Engineer: How can a small protein cover exposed hydrophobic side chains while satisfying the charged and polar groups among them? That is the problem on these strands and loops of the Putative CND01770-like protein from Xylariales.

Target sequence: MLSTPHKPTEIISGRITDYAVPTCRDGAGNIRCTALFPVKNATCYTIRWRTEGVLTHTTAEVRSAVQGRLLYYRDTNGDWTPDAHRLVYLDFMPKVPGTGNSTVAYRVTTCE

Starting minibinder, 67 residues: MSSRVQRRREVAGYVIELRDNELVIAPLDPSDPGTVRNRLPFPDNASQATKEEAADAAIRELEEAQQ

Predicted starting complex, target first:
């Protein structure tokens, strides 16, 4: 039957298994995650994640890898259309820092 | 060797080095304001193509900022 919508293209996916510490490197210099990926100006990206385990809901942040500046932030899955070609990284911020063994499973695709 | 430099570019006052397992983005002049992350590890499962795309994206971002 006719139902061939544009299929989202996966950009990156993965799992962060040592979740007890927030995410990608911060001003303290700790390397936190490896969710580094390119984005294109005016292309829509869907960011999905979930916390697996017992402990926390997380906020997702997208930051410039070059500048460190926060570009995008959500409490739940959502779409983002960047304003420039950039290299970015995902940073997941738990509501209750350092309280357990959880995994963040994430996936970034183009929008449906 | 995990720290071998595969590619190096100087652009817009930054150096971009693609290494085996990480991307280095650093200012050419360490005293520049706005210094950000210097070493960005790749996911364990990143393909070489993915690593090169990341380096290309950083370079392109900096080239566009020069406009």
């Amino acid at each position: 039957m006719l139902s061939t919508p544009h299929k989202p293209t996966e950009i990156i996916s993965g799992r962060i298994t040592d979740y007890a510490v927030p995410t990608c490197r911060d001003g303290a210099g700790n390397i936190r995650c490896t969710a580094l990926f390119p984005v294109k100006n005016a292309t829509c990206y869907t960011i999905r994640w979930r916390t697996e385990g017992v402990l926390t809901h997380t906020t997702a942040e997208v930051r410039s890898a070059v500048q460190g500046r926060l570009l995008y932030y959500r409490d739940t899955n959502g779409d983002w259309t960047p304003d420039a070609h950039r290299l970015v990284y995902l940073d997941f911020m738990p509501k209750v820092p350092g309280t357990g063994n959880s995994t963040v499973a994430y996936r970034v695709t183009t929008c449906e | 060797m995990s720290s071998r430099v595969q590619r190096r570019r100087e652009v817009a006052g930054y150096v971009i080095e693609l290494r085996d397992n990480e991307l280095v983005i650093a200012p050419l002049d360490p005293s520049d304001p706005g210094t950000v992350r210097n070493r960005l590890p790749f996911p364990d499962n990143a393909s070489q193509a993915t690593k090169e795309e990341a380096a290309d994206a950083a370079i392109r971002e900096l080239e566009e900022a020069q406009q």

Analyst: Every structure and outcome here is computed, with no laboratory measurement behind it.

Engineer: The first step on the binder is P41T/A58W. Pro41, in strand 4, rests on target Thr34, and helix residue Ala58 on target Leu87. What happens?

Analyst: The pair is predicted to impair binding severely, leaving no reliable pose. Tryptophan may crowd Leu87, but neither change is tested alone.

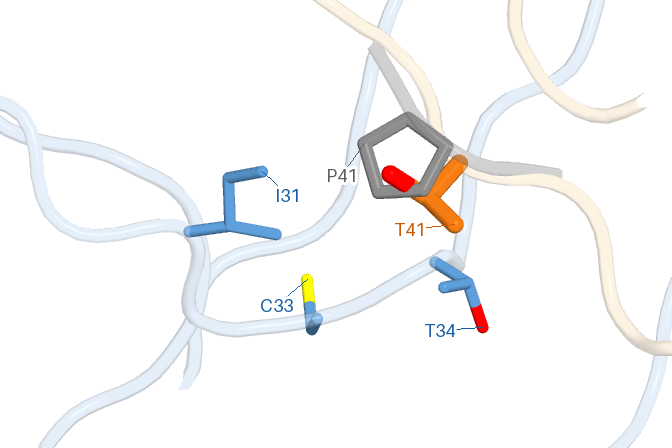
P41T overlaid on the earlier pose near target Ile31 and Thr34, with the old side chain gray, the new orange and target residues blue. Here and below, any dashes link polar atoms that lie close in one sampled model; the description keeps to bonds found in a majority of the models.

Engineer: What about E61R? The binder's helical Glu61 contacts target Val66, forms a salt bridge with Arg86 and hydrogen-bonds to the Leu87 backbone.

Analyst: Expected affinity falls sharply, and the binder's placement becomes uncertain. Arginine probably repels target Arg86, and its side chain cannot accept a backbone hydrogen bond.

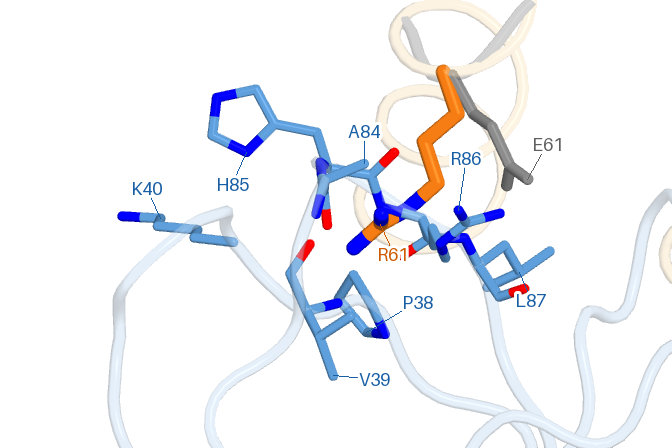
E61R overlaid on the earlier pose, near target His85, Arg86 and Leu87.

Engineer: V36A shortens a binder loop residue with no consistent target contact. Does it matter?

Analyst: Predicted binding is about the same, so valine stays. Ala36 only grazes target Asn30, suggesting a peripheral position.

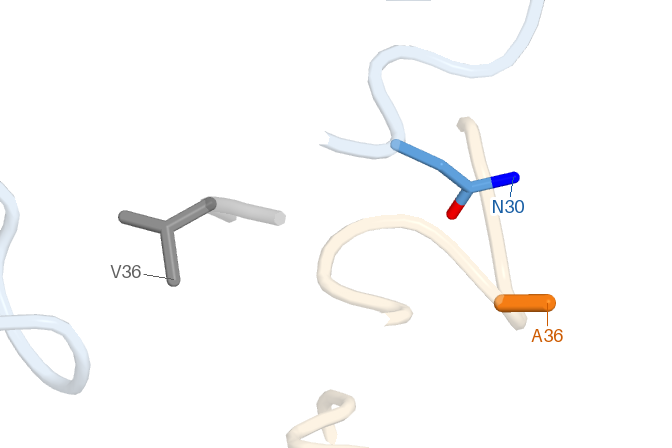
V36A beside target Asn30, with the old binder overlaid on the new pose.

Engineer: And L23D? Leu23, in binder strand 3, lightly brushes target Leu36 and Leu87.

Analyst: This is expected to reduce affinity, and no dependable pose emerges. A charge may be costly beside those leucines, or may disturb the binder's own fold.

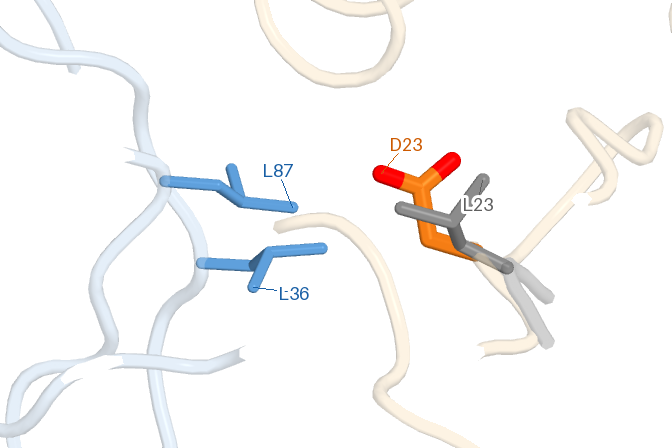
L23D with target Leu36 and Leu87.

Engineer: E61Q replaces the glutamate that meets target Val66, Arg86 and Leu87 with an amide. How does that fare?

Analyst: It is predicted to impair binding, though less than arginine. The pose is again uncertain. Glutamine keeps the approximate shape but loses the charge, so the salt bridge probably matters.

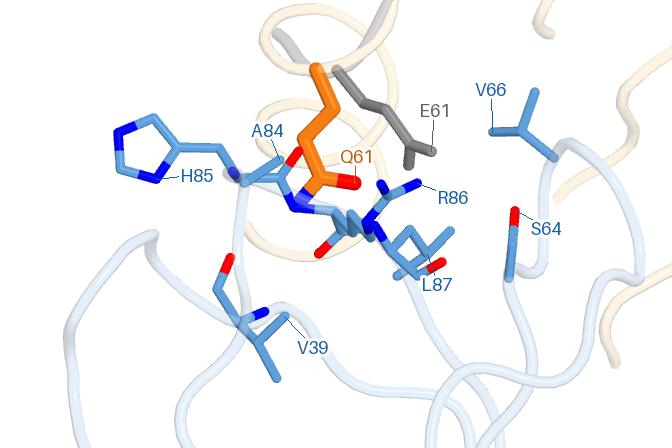
E61Q overlaid on the earlier pose, near target Val66, Arg86 and Leu87.

Engineer: V36L/E61L puts leucine at both the binder's loop position, which lacks a steady partner, and the position paired with target Arg86. The result?

Analyst: A large loss of affinity is expected, with no trustworthy pose. Losing the carboxylate is the likelier cause given the earlier steps, though this pair cannot establish that.

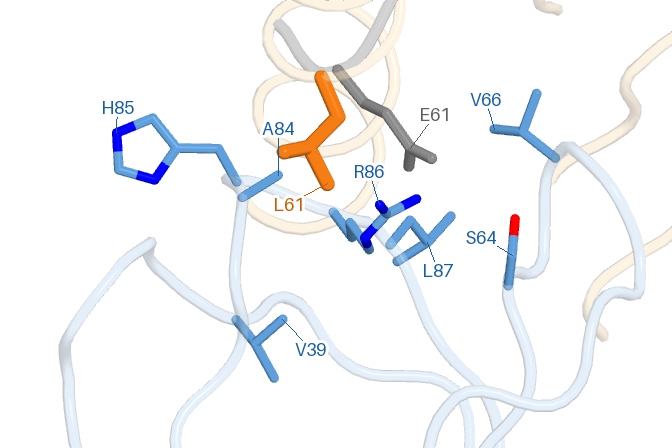
E61L overlaid on the earlier pose, near target Val66, Arg86 and Leu87.

Engineer: The binder's helical Arg60 lies against target His85. What does R60Y do?

Analyst: Modelled binding is essentially unchanged, and the change is not kept. Tyrosine also lies against His85, so either side chain apparently supplies that contact.

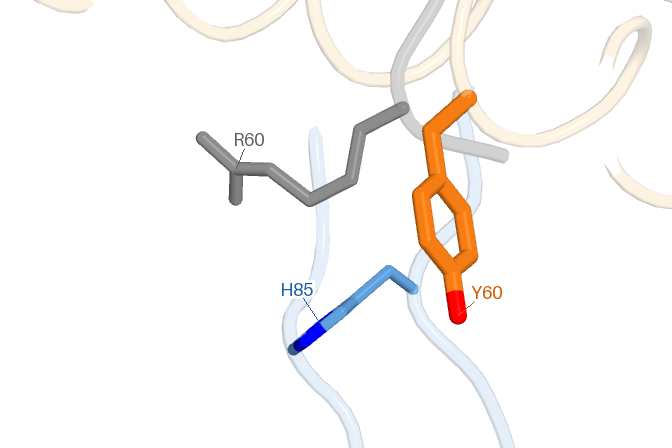
R60Y with target His85.

Engineer: And R39H, in binder strand 4, where arginine has no stable target contact?

Analyst: Expected affinity stays level. Histidine settles against target Asn30, evidently adding little. The starting design remains the running best.

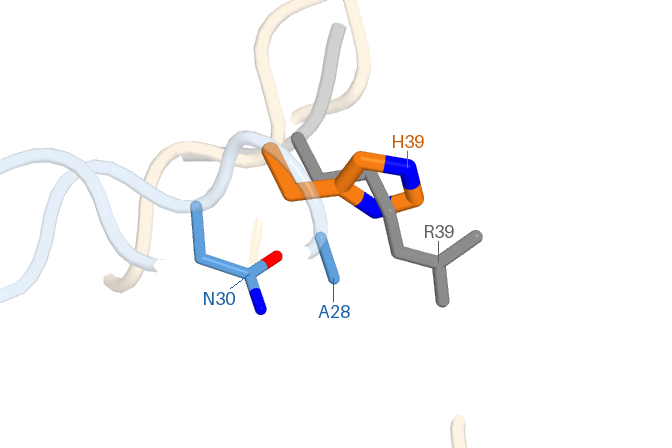
R39H with target Ala28 and Asn30.

Engineer: P43Q changes a binder loop proline that touches target Ile12 and Thr34. What follows?

Analyst: It is predicted to improve binding greatly and becomes the running best. Gln43 keeps both contacts and hydrogen-bonds to the target's Ser13 backbone and Tyr106. Binder Asn38 also gains hydrogen bonds to target Arg25 and the Ala65 backbone. Glutamine's amide can both donate and accept, so it probably satisfies polar groups that proline cannot.

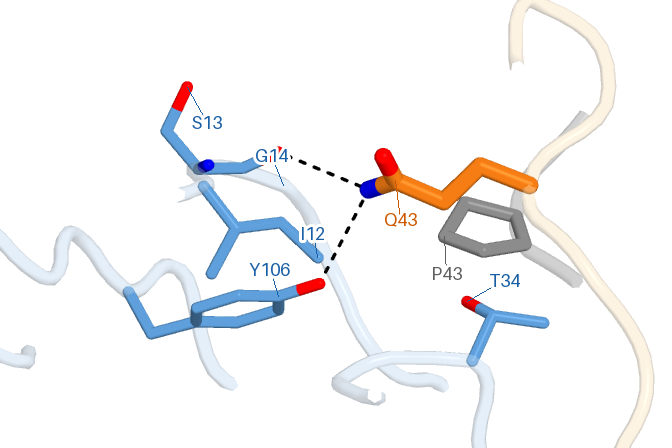
P43Q with target Ile12, Ser13, Thr34 and Tyr106.

Engineer: With Gln43 in place, what about I25Y/A58D? Ile25, in binder strand 3, touches target Ala65 and Val66, while Ala58 meets target Leu87.

Analyst: Together they are expected to reduce affinity drastically. No clear pose remains. Tyrosine may be too bulky, or aspartate may bury a charge against leucine; their effects cannot be separated.

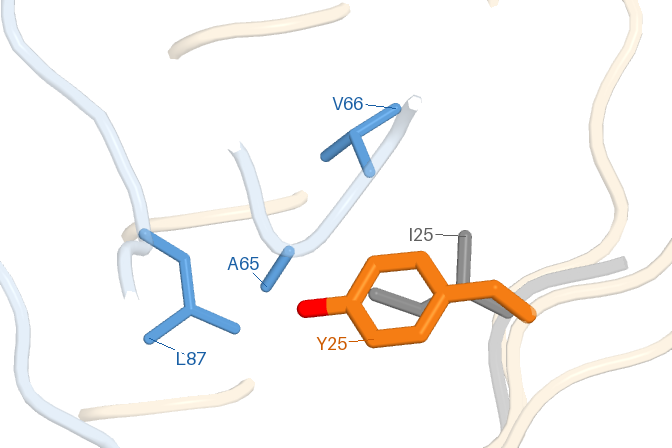
I25Y overlaid on the earlier pose, near target Ala65, Val66 and Leu87.

Engineer: And E22D/L40F? Binder Glu22, in strand 3, has no regular target partner. Leu40, in strand 4, sits against target Ile31, Leu36 and Ala65.

Analyst: The pair is expected to enhance affinity, and both changes enter the running best. Asp22 still lacks a partner, while Phe40 keeps leucine's contacts and reaches target Tyr89. Fuller hydrophobic packing may outweigh what the binder loses: Asn38's hydrogen bonds to the target backbone and Ala54's contact with target Leu87.

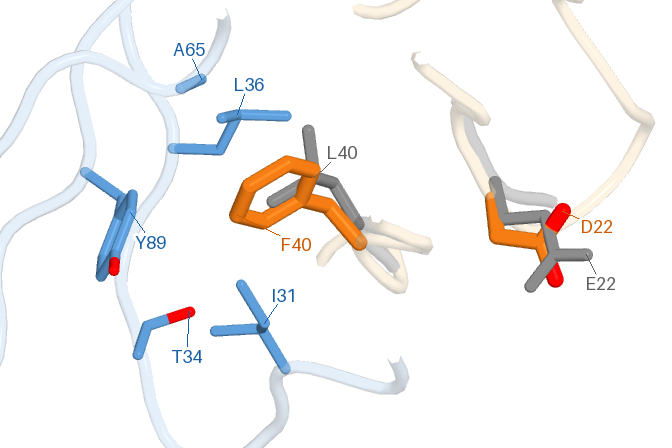
E22D/L40F with target Ile31, Leu36, Ala65 and Tyr89.

Engineer: F40L keeps Asp22 but removes the ring touching target Ile31, Leu36, Ala65 and Tyr89. What does that show?

Analyst: The reversal is predicted to impair binding, so Phe40 stays. Leucine loses Tyr89, although binder Asn38 regains its bond to the target's Ala65 backbone and binder Ala54 again meets target Leu87. This isolates phenylalanine's benefit, which plausibly comes from its longer reach.

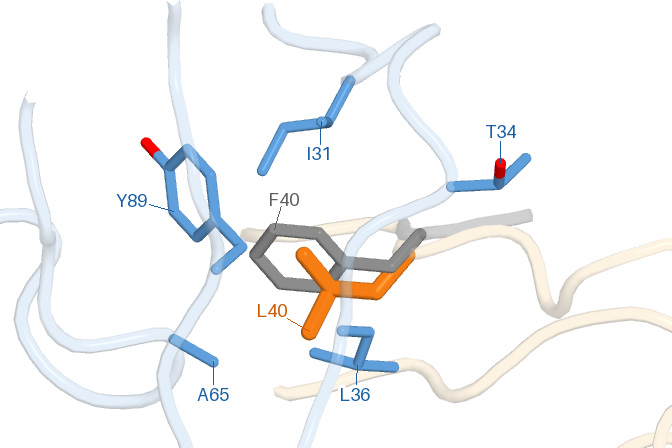
F40L with target Ile31, Leu36, Ala65 and Tyr89.

Engineer: How about F40Y/E61L, altering both the ring beside target Tyr89 and the glutamate paired with target Arg86?

Analyst: Predicted binding suffers badly, and the binder has no credible placement. The missing salt bridge could explain this, so tyrosine's own effect is unknown.

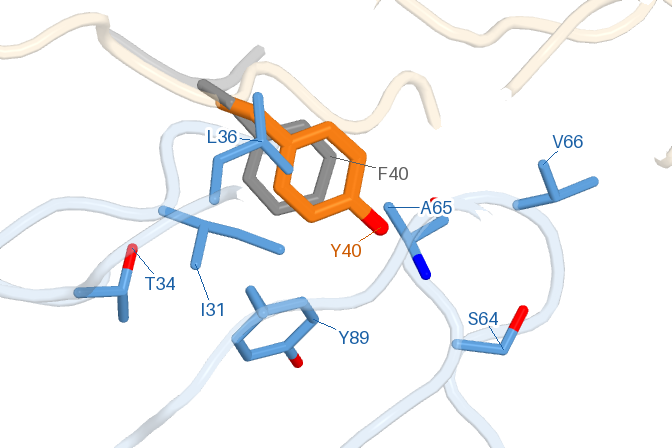
F40Y overlaid on the earlier pose, near target Ile31, Leu36 and Tyr89.

Engineer: In the binder's helix, Ala54 skims target Leu36 and Leu87, and Leu62 rests on target Val66. What does A54S/L62F do?

Analyst: It is expected to reduce affinity. Ser54 brushes target Phe37, Pro38 and Leu87, and Phe62 still meets Val66. Binder Gln43 loses its contact with target Ile12 and bond to Ser13 but packs against Tyr106, while binder Asn45 picks up the Ser13 backbone. Binder Ile25 also leaves target Val66. The interface seems to shift, though either change could be responsible.

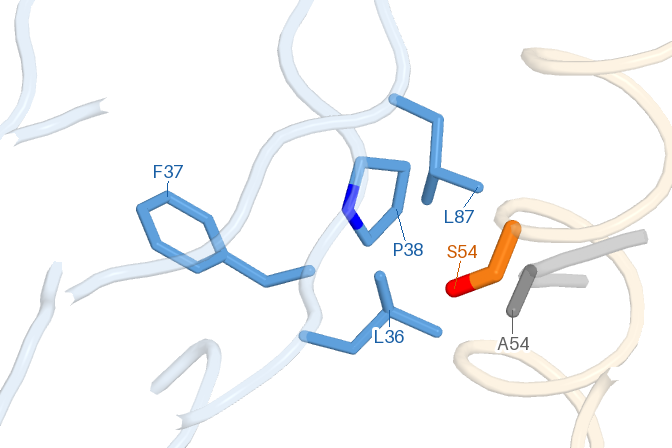
A54S with target Leu36, Phe37, Pro38 and Leu87.

Engineer: And Q43M/A58I? Gln43 touches target Ile12 and hydrogen-bonds to Ser13 and Tyr106; binder Ala58 contacts target Leu87.

Analyst: A steep drop in affinity is predicted. Met43 only grazes target Thr34 and Tyr106, while Ile58 meets target Val66 and Leu87. Binder Tyr14 and Asn38 gain hydrogen bonds, but Ile25 and Glu61 lose target Val66, and Phe42 loses target Leu36. Both the missing amide and the added bulk on the helix may contribute.

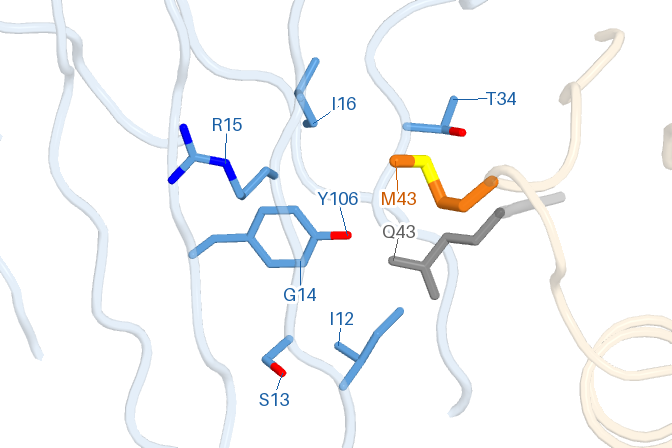
Q43M with target Ile12, Ser13, Thr34 and Tyr106.

Engineer: F40S/E61L replaces the ring among target Ile31, Leu36, Ala65 and Tyr89, along with target Arg86's salt-bridge partner. What is the outcome?

Analyst: This is predicted to impair binding heavily, with no reliable pose to inspect. It probably sacrifices both hydrophobic packing and charge pairing, in unknown proportions.

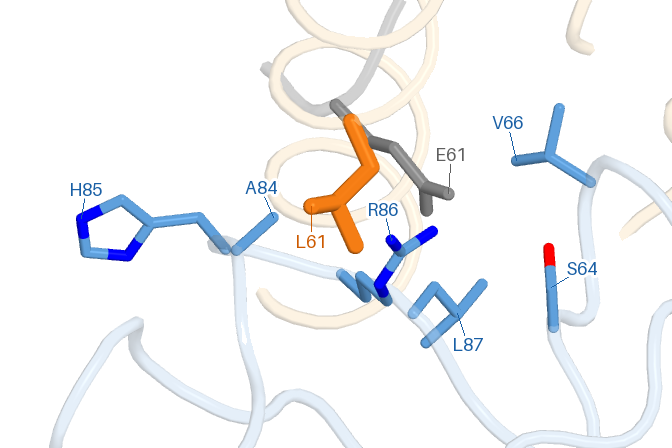
E61L overlaid on the earlier pose, near target Val66, Arg86 and Leu87.

Engineer: Which design is best overall?

Analyst: The one carrying E22D/L40F/P43Q, which together are predicted to improve binding greatly over the start.

Its sequence: MSSRVQRRREVAGYVIELRDNDLVIAPLDPSDPGTVRNRFPFQDNASQATKEEAADAAIRELEEAQQ

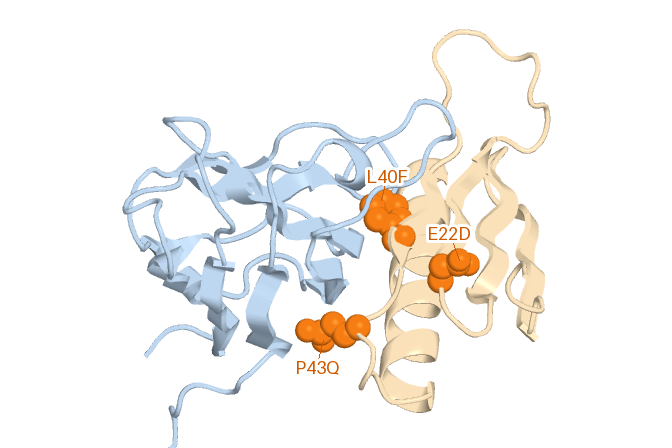
The final complex, with the target pale blue, the binder pale orange and side chains that differ from the start as orange spheres.

Engineer: What does this target want from a binder?

Analyst: The predictions favor hydrophobic packing flanked by specific polar partners. On the binder, that means phenylalanine at 40 reaching target Tyr89, glutamine at 43 bonding to the target's Ser13 backbone and Tyr106, and glutamate at 61 pairing with target Arg86. Around them, binder Leu23, Ile25, Ala58 and Leu62 cover target Leu36, Ala65, Val66 and Leu87, while binder Arg39 pairs its backbone with target Gly29 and Ile31.

Binder positions 36, 39 and 60 tolerate the single changes tried. The predictions disfavor neutralizing or reversing the charge at 61 and placing aspartate at 23. Bulk or charge at 58 also looks risky, although that evidence comes entirely from paired changes.